# Nanobody variants against DNA mismatch repair protein MutT

Target, MutT: MVTERRRAARVLLLDGEDRLLLLRGTDPATPGVDWWITPGGGLEPGESTGEAALRELAEETGLREIELGPVVAYDTVAFSFQGRRYEQEQCFHLARVLGAGAGVEPVVGSGLGYGTGSGAGSGFGTGSGFGTGPGFGTGSDSPGGADEPEEHALLLTAKWWTVRELMATRETVYPSGLGEFLEQLLTDGPPVLPVRLSGGV

Starting nanobody: EVQLVESGGGLVQPGRSLTLSCAASGFTVSFSTMGWYRQAPGKQRELVAAIMGSSTNYADSVKGRFTISRDNAKNSIYLQMNSLRPEDTALYYCARIILLASGESVVWGQGTQVTVSS

Computed backbone of the complex, before any changes:
């Protein structure tokens, strides 16, 4: 079994009503299996986690007027997509929609105006020096040559979820425990240090 | 309405310390990237220190001497400036740094003057 290792950046995007944006996805290799997941995807070479988070959000939803916030959580996940197995280290950036008094309507798949690549170069830099660096963490193995599995993901729809809905739903939502974490985040604010969300074990 | 109100500037002797404060309203500082910039006479405005979540960053010229901090309950940030030097003389600005896909946008305070002179 070939396991591809990758790094990803995810977005906990909140609107003005403290609802979380999730995308419903499917894998053509496993028809009839759907899940809800945060916006996000793999880092490109030289890309910070913040750059990747904002790029993926724009590509997946067309939402660009987004204030990027701090990393609040980490996770390591294993999954299969289109017949390939992945082991993914990921971080979660908090973010908010700018000017959001009410929900903003994303348009799934509308981010094509940028092109798909690394066009988000130094323009994402703030002069503040913030970023977690390429690929989250330092000095790890070289990124694999694996590329573009997410280019073919079928993102079906988007929904703004309340904490209440997340805690009550019987639908599959990634990561596990997201409702409880979001409740804590909204009640106490970002943690002093990012939280490890790895489920199960 | 977003507002940033700096205080704590003044005239101090070299080697002394000063604490700048910035009270924010209209947004939550703990969810934002915040910073201090300074502009000396005849020079460009430059970043001094920034804070986002648990991470901080400093200009090389102030590392080890200045400390940025945040008080979430007061929705405020601070700059503790130790071992002040004449070259630290500048107008100091509190800033909210909005990280966008298209680049960054900065919301400025009015500035507070720090003068270091014997």
């Amino acid at each position: 079994m070939v396991t591809e290792r990758r790094r990803a950046a995810r977005v906990l995007l909140l609107d003005g009503e403290d609802r979380l944006l999730l995308l419903r996805g499917t894998d053509p290799a496993t028809p009839g299996v759907d899940w809800w997941i945060t916006p996000g995807g793999g880092l490109e070479p030289g890309e910070s986690t913040g750059e990747a988070a904002l790029r993926e959000l724009a590509e997946e939803t067309g939402l660009r007027e987004i204030e990027l916030g701090p990393v609040v959580a980490y996770d390591t996940v294993a999954f299969s997509f289109q017949g390939r197995r992945y082991e993914q280290e990921q971080c979660f950036h908090l973010a908010r929609v700018l000017g959001a008094g009410a929900g903003v309507e994303p348009v799934v798949g509308s981010g094509l105006g940028y092109g798909t690549g690394s066009g988000a170069g130094s323009g994402f830099g703030t002069g503040s020096g913030f970023g977690t660096g390429p690929g989250f963490g330092t000095g790890s193995d070289s990124p694999g040559g694996a590329d573009e599995p997410e280019e073919h993901a079928l993102l079906l729809t988007a929904k703004w979820w309340t904490v209440r809905e997340l805690m009550a739903t019987r639908e599959t939502v990634y990561p596990s425990g997201l409702g409880e974490f979001l409740e804590q985040l909204l009640t106490d604010g970002p943690p002093v240090l990012p939280v490890r969300l790895s489920g199960g074990v | 309405e977003v507002q940033l109100v700096e205080s704590g500037g003044g005239l101090v002797q070299p080697g002394r310390s000063l604490t700048l404060s910035c009270a924010a309203s209209g947004f939550t500082v703990s969810f934002s990237t915040m910073g201090w910039y300074r502009q000396a006479p005849g020079k460009q405005r430059e970043l001094v220190a920034a804070i986002m979540g648990s991470s901080t960053n400093y200009a090389d010229s102030v590392k080890g001497r200045f400390t940025i901090s945040r008080d979430n309950a007061k929705n405020s940030i601070y700059l503790q400036m130790n071992s002040l030097r004449p070259e630290d003389t500048a107008l100091y600005y509190c800033a909210r740094i909005i990280l966008l896909a298209s680049g960054e946008s900065v919301v400025w305070g009015q500035g507070t003057q720090v003068t270091v002179s014997s």

The site includes target strand residues I66 to P70, L94 and R96, with loop residues such as L98, F130 and P190. Numbering is sequential along each chain, without an antibody scheme. All structures and outcomes are computed, so experiments might show something different.

## Round 1: L99H

Binder L99, in CDR3, packs against target L68 and shares a backbone hydrogen bond with it. What does histidine do here?

Prediction: The variant is predicted to bind more weakly, so L99 stays. No reliable pose emerges, but a polar ring may suit this nonpolar contact poorly.

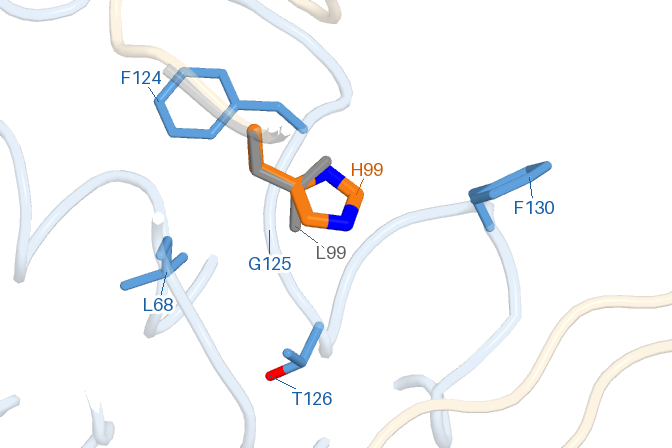
L99H near target L68 and F130, with the old side chain gray, the new one orange and target residues blue. Dashes in these pictures mark polar contacts in a single prediction; the text goes by what most predictions agree on, which may be fewer bonds.

## Round 2: L100T

Binder L100, in CDR3, only grazes target L54, I66 and L98. How does threonine compare?

Prediction: The swap is predicted to be advantageous and is carried forward. Threonine grazes the same residues plus target R64, while the pose shifts and binder S32 loses its hydrogen bond to target E67. These contacts do not explain the gain.

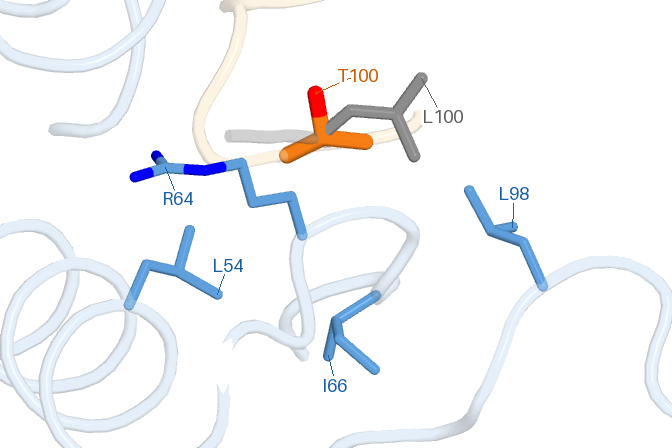
L100T near target L54, R64, I66 and L98.

## Round 3: G103L

Binder G103, in CDR3, has no lasting target contact. What happens with leucine?

Prediction: Weaker binding is predicted, and G103 stays. Leucine finds no steady partner either, and the pose shifts. The loop may need glycine's flexibility.

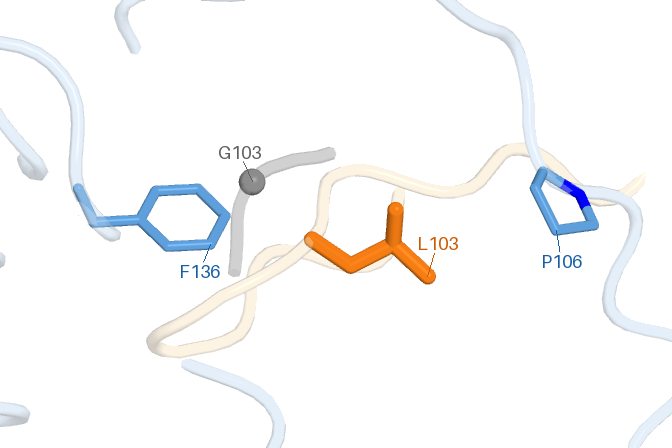
G103L near target P106 and F136, with the old binder laid onto the new pose.

## Round 4: S54F/L99D

Binder S54, in CDR2, rests against target L193, while binder L99 holds target L68. How do phenylalanine and aspartate fare together?

Prediction: The pair is predicted to be very damaging, and neither is kept. F54 covers target P191 to P194 in a shifted pose. D99 retains the backbone bond but loses the packing against L68. A charge beside that leucine may be costly, though the two effects cannot be separated.

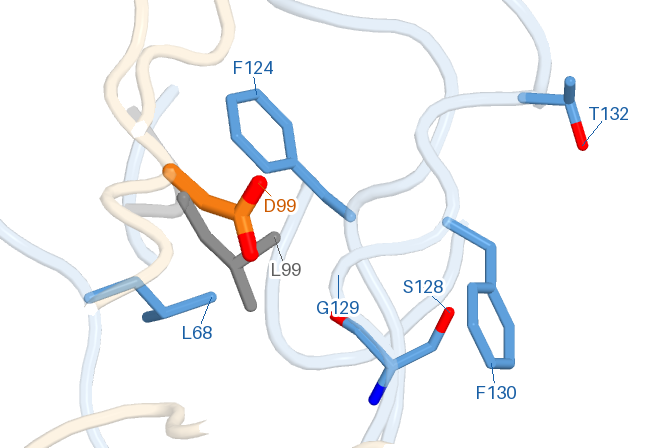
L99D near target L68 and F130.

## Round 5: R96N

Binder R96, in CDR3, forms a salt bridge with target E67. What follows from a swap to asparagine?

Prediction: The nanobody is predicted to bind more weakly, so arginine stays. The short, neutral asparagine scarcely reaches E67. Losing the charge pair probably outweighs a new contact between binder F31 and target L185.

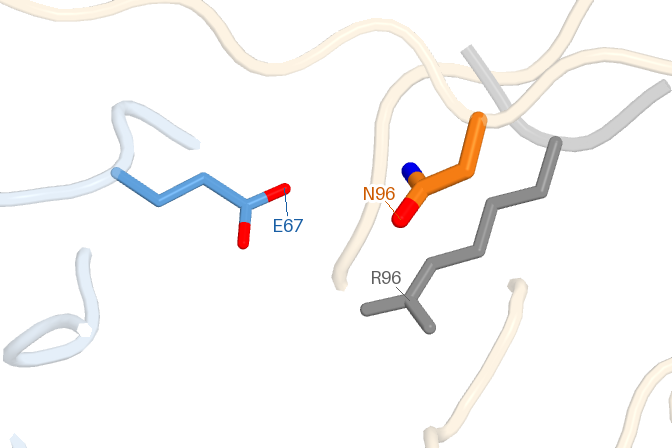
R96N beside target E67.

## Round 6: F31W/T33M

In CDR1, binder F31 lies against target L94, R96, G189 and P190, and binder T33 against target F130. What do two larger side chains do?

Prediction: This variant is predicted to bind far more tightly and becomes the best design so far. W31 contacts target L14, L94, R96 and P190, while M33 only brushes target S128. As the pose shifts, binder T100 meets target I66 and binder A101 hydrogen-bonds to target R64. The larger ring may fill its site better, but this round isolates neither swap.

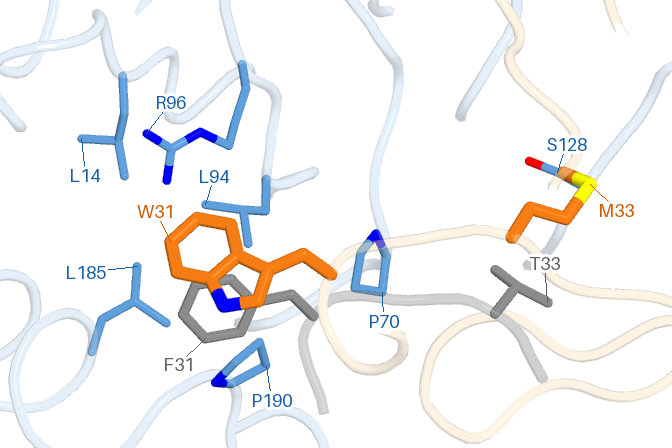
F31W/T33M near target L14, L94, R96, S128 and P190.

## Round 7: W31F

Binder W31 touches target L14, L94, R96 and P190. What if phenylalanine returns while M33 remains?

Prediction: The reversal is predicted to be damaging, so W31 stays. Phenylalanine picks up target L185 but loses L14, and binder S102 loses a hydrogen bond to target E65. Tryptophan thus contributes in its own right, probably through its broader ring.

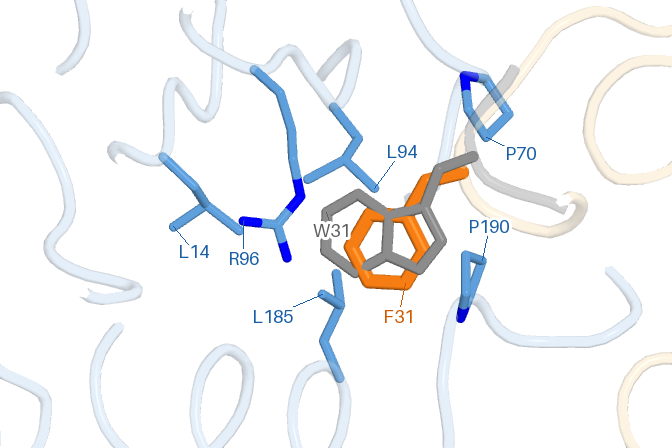
W31F near target L14, L94, L185 and P190.

## Round 8: W31V

Binder W31 spans the largely nonpolar patch around target L14 and L94. How does valine fare there?

Prediction: Much weaker binding is predicted, and W31 is retained. The model settles on no dependable pose. Valine is also hydrophobic, so the order of tryptophan, phenylalanine, then valine suggests that size and ring surface matter.

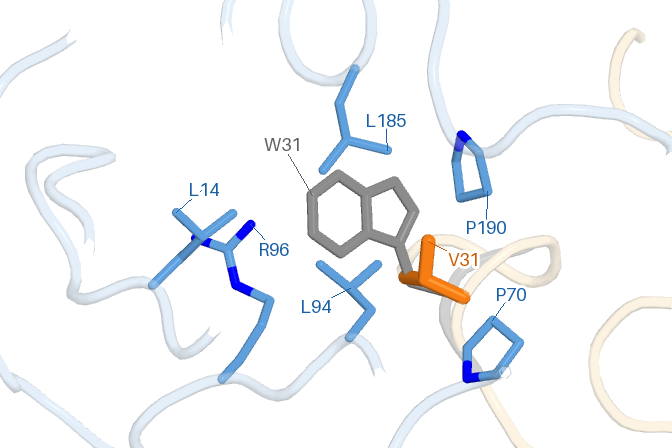
W31V laid onto the earlier design's pose, near target L14, L94 and P190.

## Round 9: I98Y

Binder I98, in CDR3, sits against target E67 and L98. What does tyrosine change?

Prediction: The swap is predicted to be strongly damaging and is dropped. Tyrosine touches the same two residues, so the contacts offer little explanation. The shifted pose may reflect a ring too bulky for this spot.

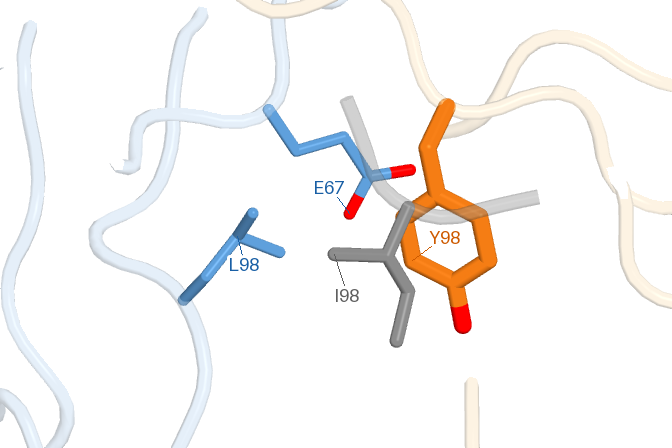
I98Y beside target E67 and L98.

## Round 10: E104T

Binder E104, in CDR3, lightly touches target G119 and S122. Does trading it for neutral threonine matter?

Prediction: The swap is predicted to be tolerated, without a gain, so E104 stays. Threonine just brushes target F124, suggesting that the charge contributes little.

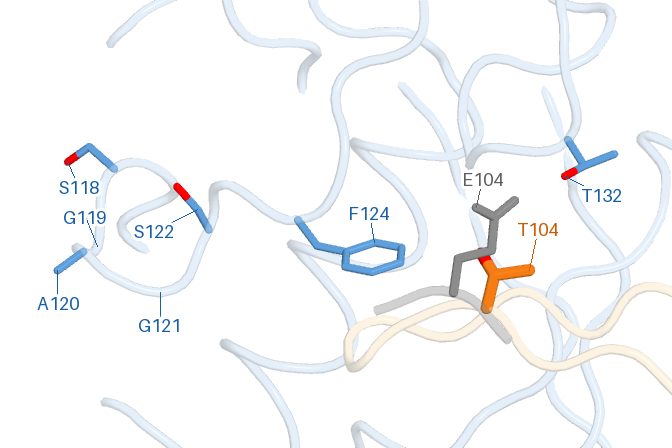
E104T near target G119, S122 and F124.

## Round 11: T100L

Binder T100 now rests on target I66. How does leucine compare in this setting?

Prediction: The variant is predicted to bind far more weakly, and T100 stays. Leucine leans on target L98 instead, and binder A101 and S102 lose their hydrogen bonds to target R64 and E65. The larger side chain probably displaces this stretch of CDR3.

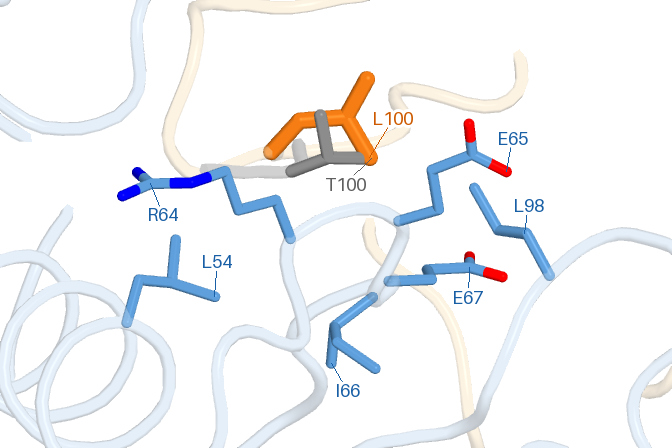
T100L near target R64, E65, I66 and L98.

## Round 12: S102G

Binder S102, in CDR3, hydrogen-bonds to target E65. What happens without its side chain?

Prediction: Binding is predicted to be about unchanged, and S102 stays. Glycine loses the bond and only skims target R64. That bond may be worth little because water can replace it.

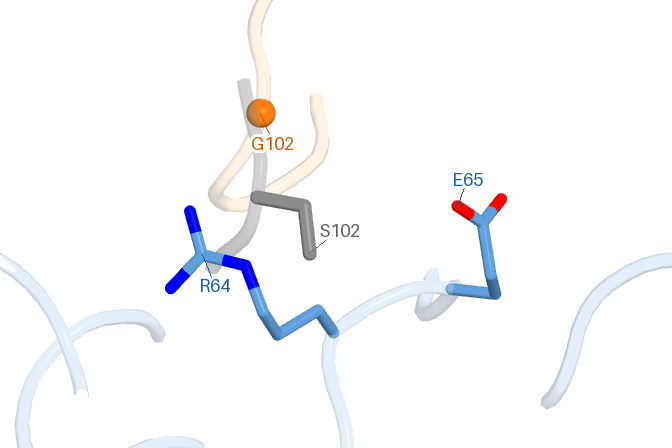
S102G beside target R64 and E65.

## Round 13: L99I

Binder L99 engages target L68 through both backbone and side chain. How does its isomer fare?

Prediction: Isoleucine is predicted to be tolerated, with no clear advantage, so L99 stays. It preserves both interactions and adds contact with target F130. Alongside the histidine result, this suggests a preference for aliphatic side chains.

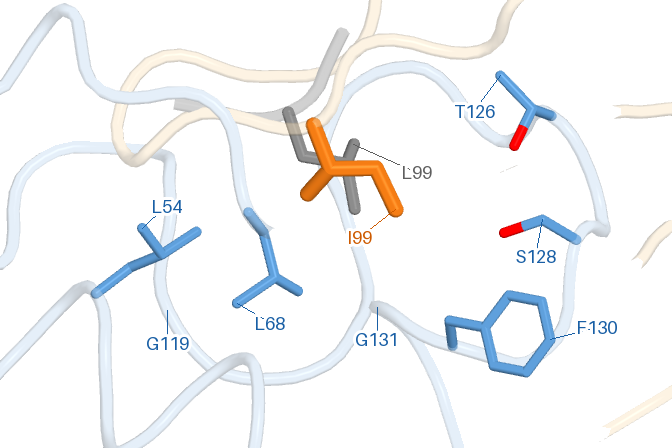
L99I near target L68 and F130.

## Round 14: S32V

Binder S32, in CDR1, now makes only glancing contact with target E67. What does valine do?

Prediction: The variant is predicted to bind more tightly and becomes the best design so far. Valine merely brushes target E67 and P70, but binder N57 gains contact with target F130, and binder E104 with target T126. The benefit may be indirect.

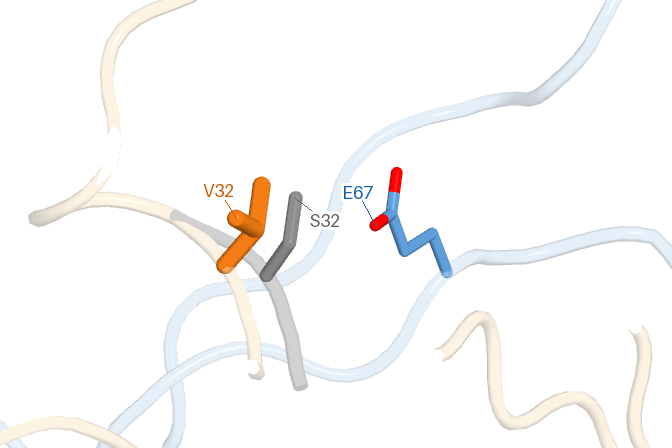
S32V beside target E67.

## Round 15: T100L

Binder T100 still contacts target I66. With V32 in place, what does leucine do?

Prediction: It is again predicted to be very damaging, so T100 stays. Leucine makes only faint contacts, and the hydrogen bonds from binder A101 and S102 to target R64 and E65 disappear. Threonine seems to help seat its neighbors.

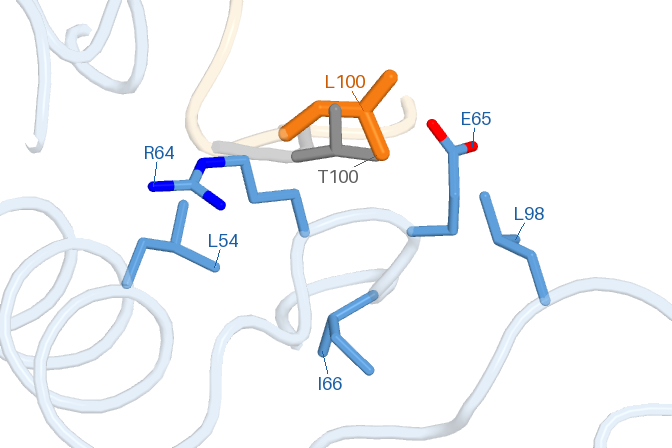
T100L near target L54, R64, E65 and I66.

## Round 16: S30Y

Binder S30, in CDR1, lies against target P190. How does tyrosine compare?

Prediction: Far weaker binding is predicted, and S30 stays. Tyrosine keeps that contact, reaches target P70 and hydrogen-bonds to the backbone of target P191. The added contacts do not explain the loss, though crowding is possible.

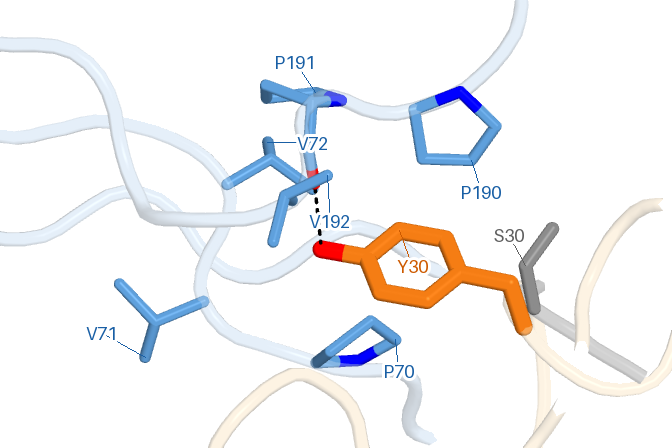
S30Y near target P70, P190 and P191.

## The final design: F31W/S32V/T33M/L100T

The best design overall comes from round 14 and is predicted to bind far more tightly than the start.

Final nanobody: EVQLVESGGGLVQPGRSLTLSCAASGFTVSWVMMGWYRQAPGKQRELVAAIMGSSTNYADSVKGRFTISRDNAKNSIYLQMNSLRPEDTALYYCARIILTASGESVVWGQGTQVTVSS

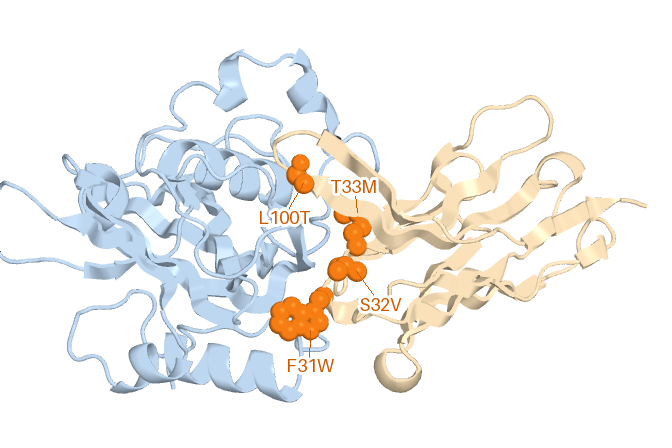
The final complex, with the target pale blue, the binder pale orange and side chains that differ from the start as orange spheres.

## What this target wants from a binder

The predictions favor a large aromatic at binder position 31, where tryptophan meets target L14, L94, R96, L185, L186 and P190, with valine next door at 32. Binder M33, A50, M52, S55 and N57 gather around target F130, though none is tested alone.

In CDR3, they favor arginine at 96 to pair with target E67, isoleucine over tyrosine at 98, and leucine or isoleucine at 99 against target L68. Compact threonine at 100 suits target I66 and appears to let the binder's A101 backbone bond to target R64. Binder positions 102 and 104 look more permissive.

The predictions argue against smaller side chains at binder position 31, tyrosine at 30 or 98, losing the charge at 96, polar residues at 99, and leucine at 100 or 103.